The target is an RlpA-like protein double-psi beta-barrel domain-containing protein from Agaricomycetes: MYALNAFFLFFVSMLVSGYAAPIRGGTGEATYYATGLGACGGVSHNTDFIVAVSLPIFNGFPGAGKNSNKNPICGKKLTAHYQGKDVTVTVVDSCPGCAKNDIDLSPSAFEKLAPLGKGRLSGVKWTLG

The starting antibody Fv, with its heavy chain (HC) and light chain (LC) each numbered sequentially: VH: EVQLVESGGGLVQPKGSLKLSCAASGFFFRYQEMNWVRQAPGKGLEWVARIEKKARLYVTYYADSVKDRFTISRDDSQSMLYLQMNNLKTEDTAMYYCVRTVPYYWGQGTSVTVSS VL: DIQMTQSPASLSASVGETVTITCRASGNVRDLLAWFQQKQGKSPQLLVYNANKLADGVPSRFSGSGSGTQYSLKINSLQPEDFGSYYCQHSFKLPSTFGGGTKLEIK

Co-folded model of the target and the binder:
């Protein structure tokens, strides 16, 4: 959250395409996908725990610019909660067809929350940071 | 139970066309990227084409050997994957598999023979 | 494009032996590597994903290892049902190429 001086926040807001609202979390659906080349320019790699977030979250993150590979959200940790289970994942991608608070997890990350046969989980609460 | 059932294979002459279908059931097809993989008789596996899910805007990819001749498509309302094959060559003779990659599941395949 | 070089192309072994099959990628595939078993006349079946994760229902005598450009599938205490062909495939980027395969035959 922004506990910054108003003067400093004003400068930061001028550098990003408009959102003062902190992107700290949301509640939505979770799905999974085959990992590959992502919007952050690389492949998630040596962890099994990665996530794609919606375009509103990805493009609205403070400091997002034209080059998606340079988006400050890239590499940020996201913790998802579902029915008493948690998984912490790294943001590596965007999901252009997702609703705002939906997340698309690597299969191993999804499996920390529920069996893959569920296909989709409703009411997944997640936080950035 | 997960099922992937391919159909539409057969014998076709060079420069002919054929459309393969794959009926999917037992999983949420619309959330899955899908692929075609082929295996020529007595040979190894060759990836042919991929189509992304709706969340990835249905982007398509092709192996160089089939680019501009084959078209992958899908119908999420019917849980169907397709491969339109045009200007077929004898080198396209193979068993064609419908493949879900997450988690991996392979159909039983449909055989295509391109021969005079 | 990343090419997968799989070795050996064929391998003879007896029941009870331990065998190792290798795949070398022409570029780093970041552990996004799967192993498949194909028995004669059947479609391939997943054995290992993400380099070292065993697929559901696969016996623990199978294991995957490696990182970067070098990956291996190990089969401990070979059983009669393990004979067939084995393929690696990367999913790091497209094209998602396969190794050339290893035919495992009974000695």

Every structure and binding outcome here is predicted, and none has been measured.

HC F28, in CDR-H1, rests against target K118. Would the F28I mutant be a stronger or a weaker candidate for binding? Much weaker, the prediction says, and the starting design remains the baseline. No reliable pose emerges. A flat ring may cover the lysine's long side chain in a way that short, branched isoleucine cannot.

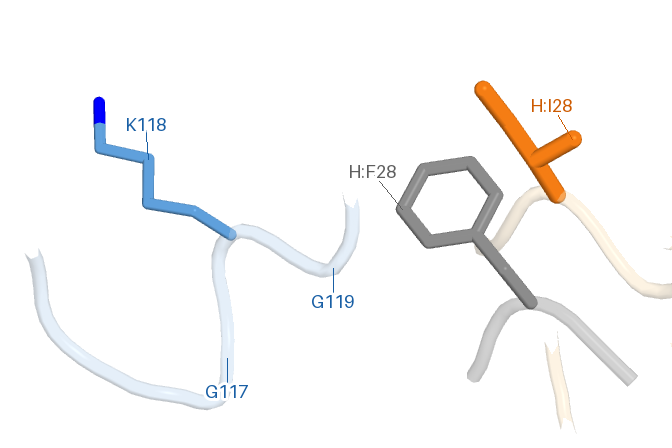
HC F28I near target G117, K118 and G119, with the old side chain gray, the new one orange and target residues blue. Here and below, any dashes link polar atoms that lie close in one sampled model; the description keeps to bonds found in a majority of the models.

HC R56, in CDR-H2, lies against target Y33 and forms salt bridges with target D93 and D104. Should you prioritize R56W? Yes, predicted binding rises, and this mutant becomes the baseline. Tryptophan keeps the Y33 contact, hydrogen-bonds to D104 and settles against target A52, D93, C95 and P96. Filling this hollow while still offering a hydrogen-bond donor is apparently worth more than the positive charge.

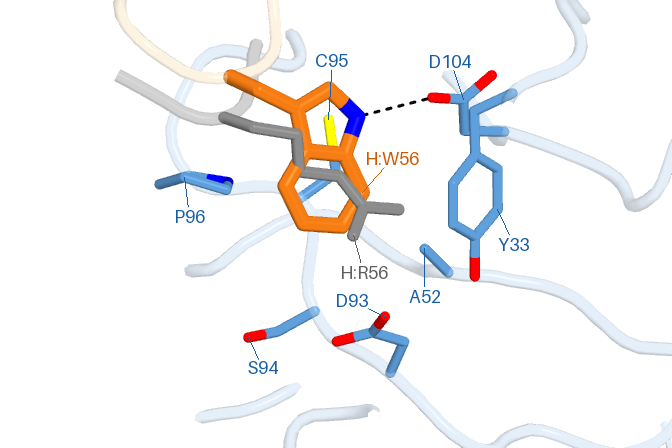
HC R56W among target Y33, A52, D93, C95, P96 and D104.

HC Y31, in CDR-H1, touches target T31 and R120 and hydrogen-bonds to the arginine. Good or bad for binding: Y31H? Very bad, as modelled, so the tyrosine stays. The antibody cannot be placed with confidence. Histidine is aromatic too, but its smaller ring probably cannot reproduce tyrosine's reach and hydroxyl bond.

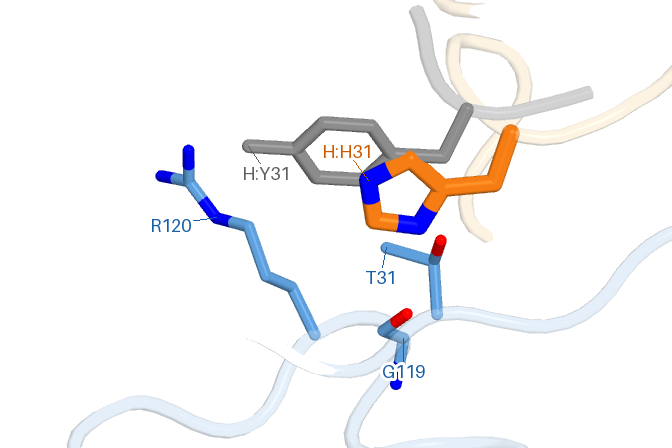
HC Y31H beside target T31, G119 and R120.

HC E33 hydrogen-bonds to the backbone of target A34, while HC W56 fills the hollow by target Y33 and D104. Is E33S together with W56R likely to hurt the interaction? Yes, badly, according to the prediction, and neither is kept. There is no trustworthy pose to inspect. Undoing the tryptophan presumably costs something, but this mutant is simply the starting design plus E33S, and that design did dock. Serine may be too short to reach the backbone that glutamate holds.

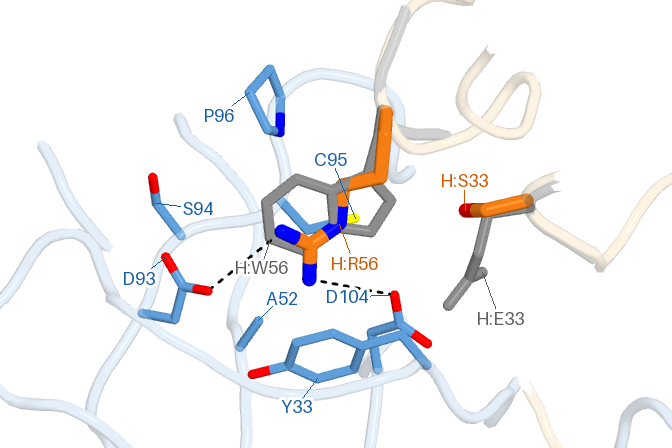
HC W56R and E33S, with target Y33, D93, C95, P96 and D104.

HC R30 has no lasting contact with the target, and HC P103, in CDR-H3, leans on target L116. Would R30K with P103G make a stronger or a weaker candidate? Stronger, the model suggests, and both enter the baseline. Neither new residue touches the target consistently, but HC T101 now meets target A34, while HC V102 leaves target P107. Glycine may let the loop settle differently, though the contacts do not clearly explain the gain and neither substitution is tested alone.

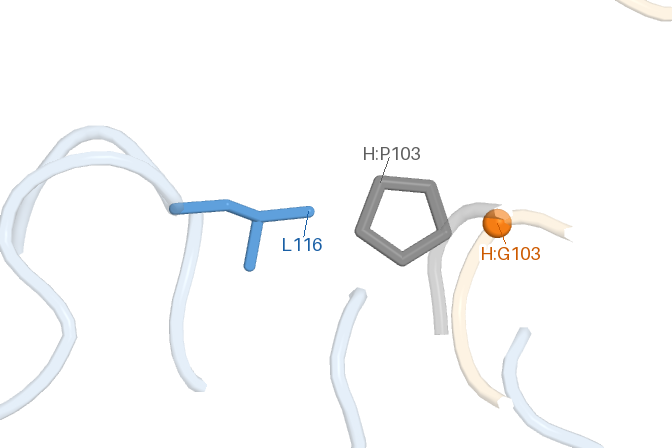
HC P103G next to target L116.

HC Q32 hydrogen-bonds to target Y32, and HC A55 makes a backbone-to-backbone hydrogen bond with target G97. Should you prioritize Q32D with A55P? No, predicted binding falls steeply, and the baseline stands. The model finds no convincing pose. Proline has no backbone NH and restricts a loop's shape, while aspartate is shorter than glutamine and lacks its donor group. Either could be responsible.

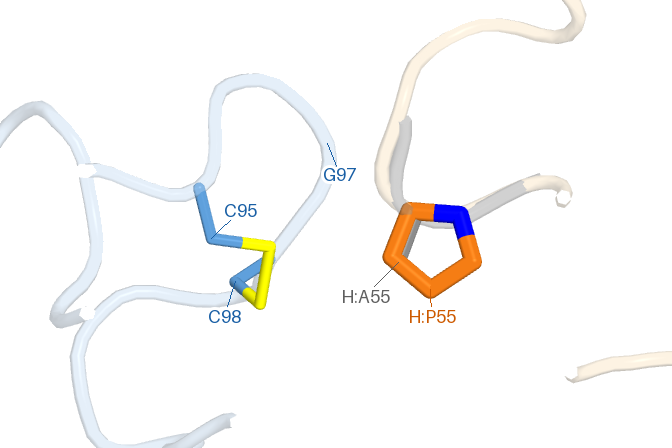
HC A55P near target C95, G97 and C98.

HC Y31 now lies against target T31, G119 and R120, still hydrogen-bonded to R120. Good or bad for binding: Y31R? Very bad in the prediction, so it is set aside. The placement on the target becomes uncertain. Arginine gives up the ring and would bring a positive charge next to R120, both plausible penalties.

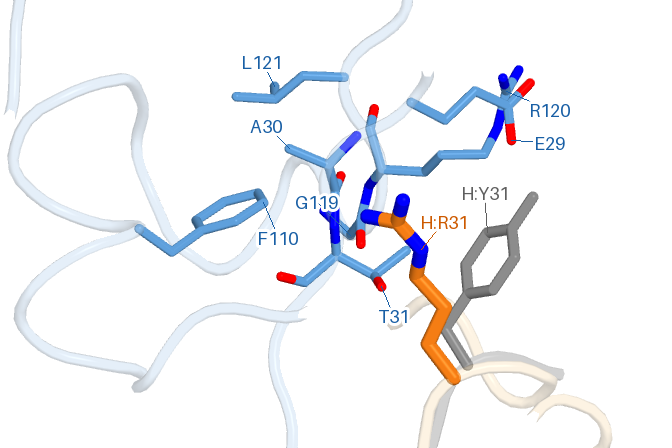
HC Y31R, laid onto the earlier design's pose, near target T31, G119 and R120.

HC F28 still rests on target K118. LC R30, in CDR-L1, touches target V43 and hydrogen-bonds through its backbone to target H45. Is HC F28Y with LC R30F likely to hurt? No, it is expected to help, and the pair joins the baseline. HC Y28 keeps an aromatic ring on K118 and also reaches target G117. LC F30 preserves the arginine's contacts, since a backbone bond needs no particular side chain, and its nonpolar ring may suit valine better. The gain could come from either or both.

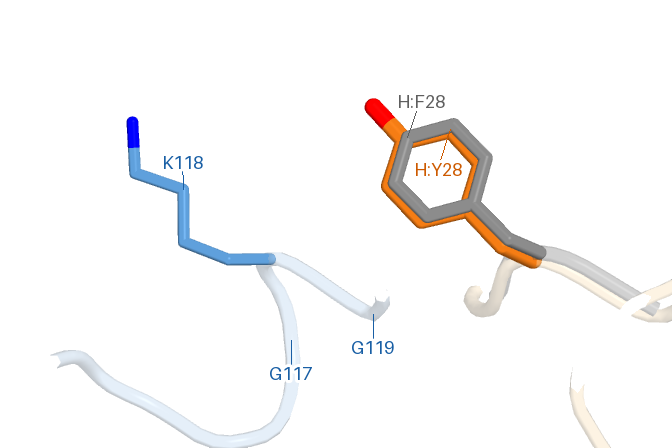
HC F28Y beside target G117, K118 and G119.

HC V102, in CDR-H3, sits against target Y32 and A34. Would V102M be a stronger or a weaker candidate? Far weaker, by prediction, so valine stays. Methionine retains those contacts and extends to target Y33, N46 and P107, but HC E33 loses its bond to the A34 backbone. The longer side chain probably crowds the site, showing that touching more of the target need not mean fitting it better.

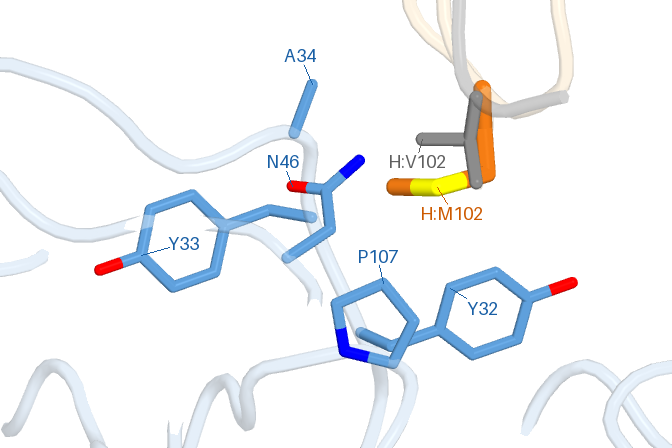
HC V102M among target Y32, Y33, A34, N46 and P107.

HC Y31 covers target G119 and R120 and hydrogen-bonds to the latter, while HC Q32 both touches and hydrogen-bonds to target Y32. Should you prioritize Y31W with Q32V? No, computed binding drops sharply, and neither carries forward. HC W31 lies against target T31, G119 and R120, HC V32 stays on target Y32, and HC V102 regains target P107. Both hydrogen bonds are gone, however, and the extra packing apparently cannot replace them.

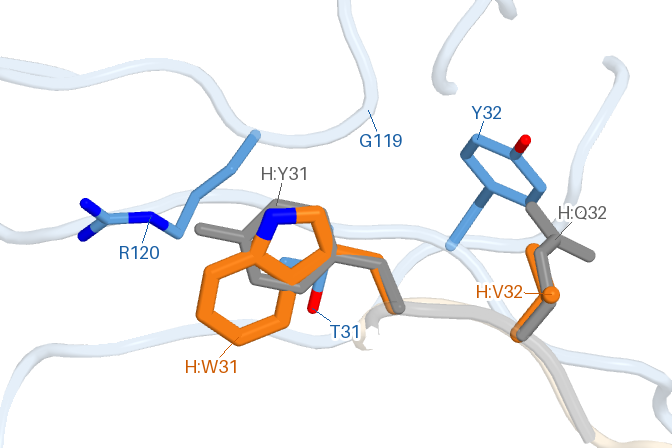
HC Y31W and Q32V, with target T31, Y32, G119 and R120.

Besides HC Y31's hold on target G119 and R120, the baseline has HC E33 lying against target Y33 and bonded to the A34 backbone. Good or bad for binding: Y31D with E33I? Very bad, in the model, leaving the baseline unchanged. HC D31 forms a salt bridge with R120 and HC Y28 reaches G119, but HC I33 only grazes A34. HC T101 also leaves A34, and LC N50 loses its hydrogen bond to target T47. The salt bridge seems too little to offset the lost ring and loosened grip around A34, though the substitutions cannot be judged separately.

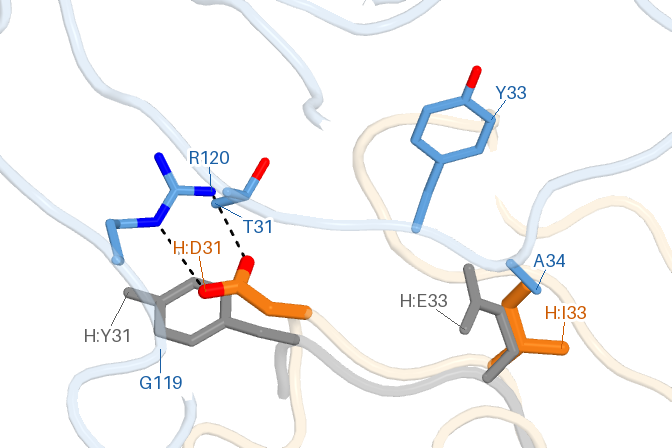
HC Y31D and E33I near target T31, Y33, A34, G119 and R120.

LC Y49, a framework residue, just brushes target T47. Is Y49F likely to hurt the interaction? No, predicted binding stays about the same, and the baseline keeps tyrosine. Phenylalanine rests more fully against T47, but the hydroxyl it lacks seems to contribute little here.

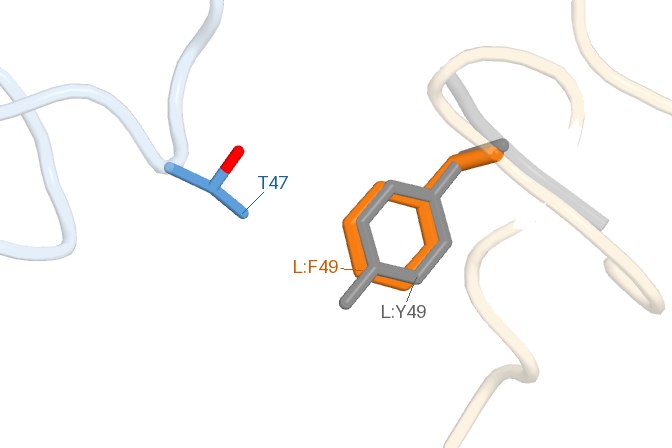
LC Y49F next to target T47.

HC L57 lies against target P96 and G97, and LC F92, in CDR-L3, against target V43. Would HC L57F with LC F92H be a stronger or a weaker candidate? Much weaker, as computed, and both are dropped. No dependable pose results. Phenylalanine may be too bulky beside P96, or histidine too polar for V43, and this mutant cannot tell us which.

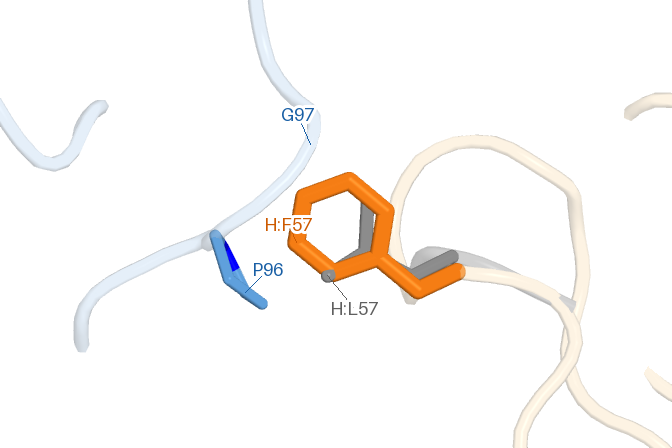
HC L57F beside target P96 and G97.

HC Y31 holds target G119 and R120, with its hydrogen bond to the arginine, while LC D31 scarcely reaches target H45. Should you prioritize HC Y31W with LC D31W? No, predicted binding falls a long way, and the baseline holds. HC W31 keeps the packing without the hydrogen bond, and LC W31 still only skims H45. LC F92 picks up target L37, but LC N50 loses its bond to target T47. The missing R120 bond recurs in both Y31W mutants, making it a likely contributor, although Y31W never appears alone.

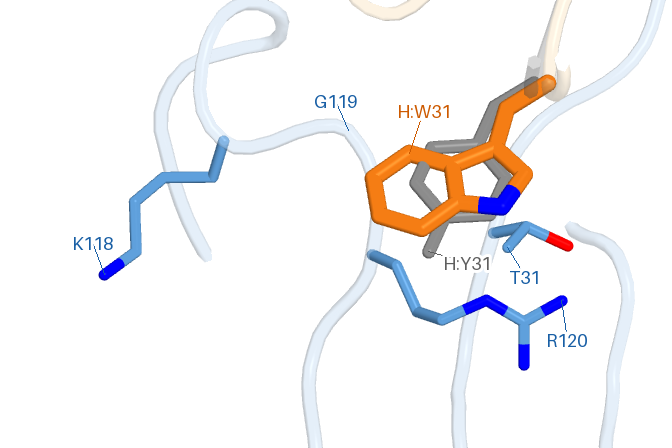
HC Y31W near target T31, K118, G119 and R120.

The best design carries HC F28Y, R30K, R56W and P103G, plus LC R30F. It has a confidently modelled interface and is predicted to bind far better than the start: VH: EVQLVESGGGLVQPKGSLKLSCAASGFYFKYQEMNWVRQAPGKGLEWVARIEKKAWLYVTYYADSVKDRFTISRDDSQSMLYLQMNNLKTEDTAMYYCVRTVGYYWGQGTSVTVSS VL: DIQMTQSPASLSASVGETVTITCRASGNVFDLLAWFQQKQGKSPQLLVYNANKLADGVPSRFSGSGSGTQYSLKINSLQPEDFGSYYCQHSFKLPSTFGGGTKLEIK

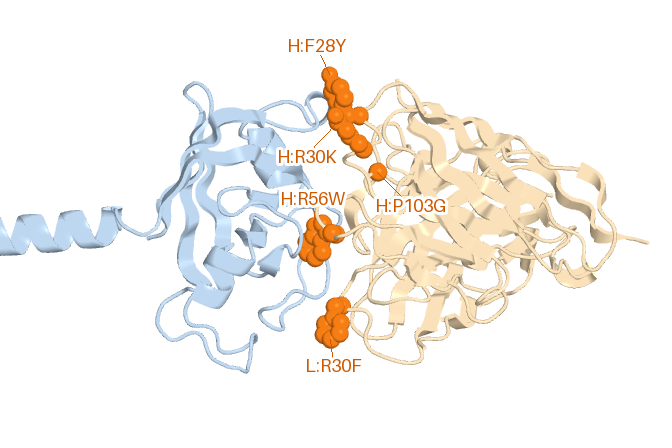
The final complex, with the target pale blue, the binder pale orange and side chains that differ from the start as orange spheres.

For this target, the predictions favor aromatic side chains at key HC positions: tyrosine at 28 over target G117 and K118, tyrosine at 31 bonding to target R120, and tryptophan at 56 filling the hollow by target Y33, C95 and P96 while bonding to D104. Polar anchors surround them, with HC Q32 reaching target Y32, HC E33 the A34 backbone, and HC K53 the Y32 backbone and D104. Compact HC T101 and V102 fit against target A34, while HC A55 bonds backbone to backbone with target G97 and HC L57 covers P96. On the LC side, nonpolar F30, L32 and F92 gather around target V43, and N50 bonds to target T47.

The predictions argue against losing the ring at HC 28, replacing HC Y31 or E33, and lengthening HC V102. Proline at HC 55, the changes to HC Q32, HC L57F, LC F92H and LC D31W also warrant caution, though they appear only in pairs. Added bulk seems to pay where it preserves the hydrogen bonds around it.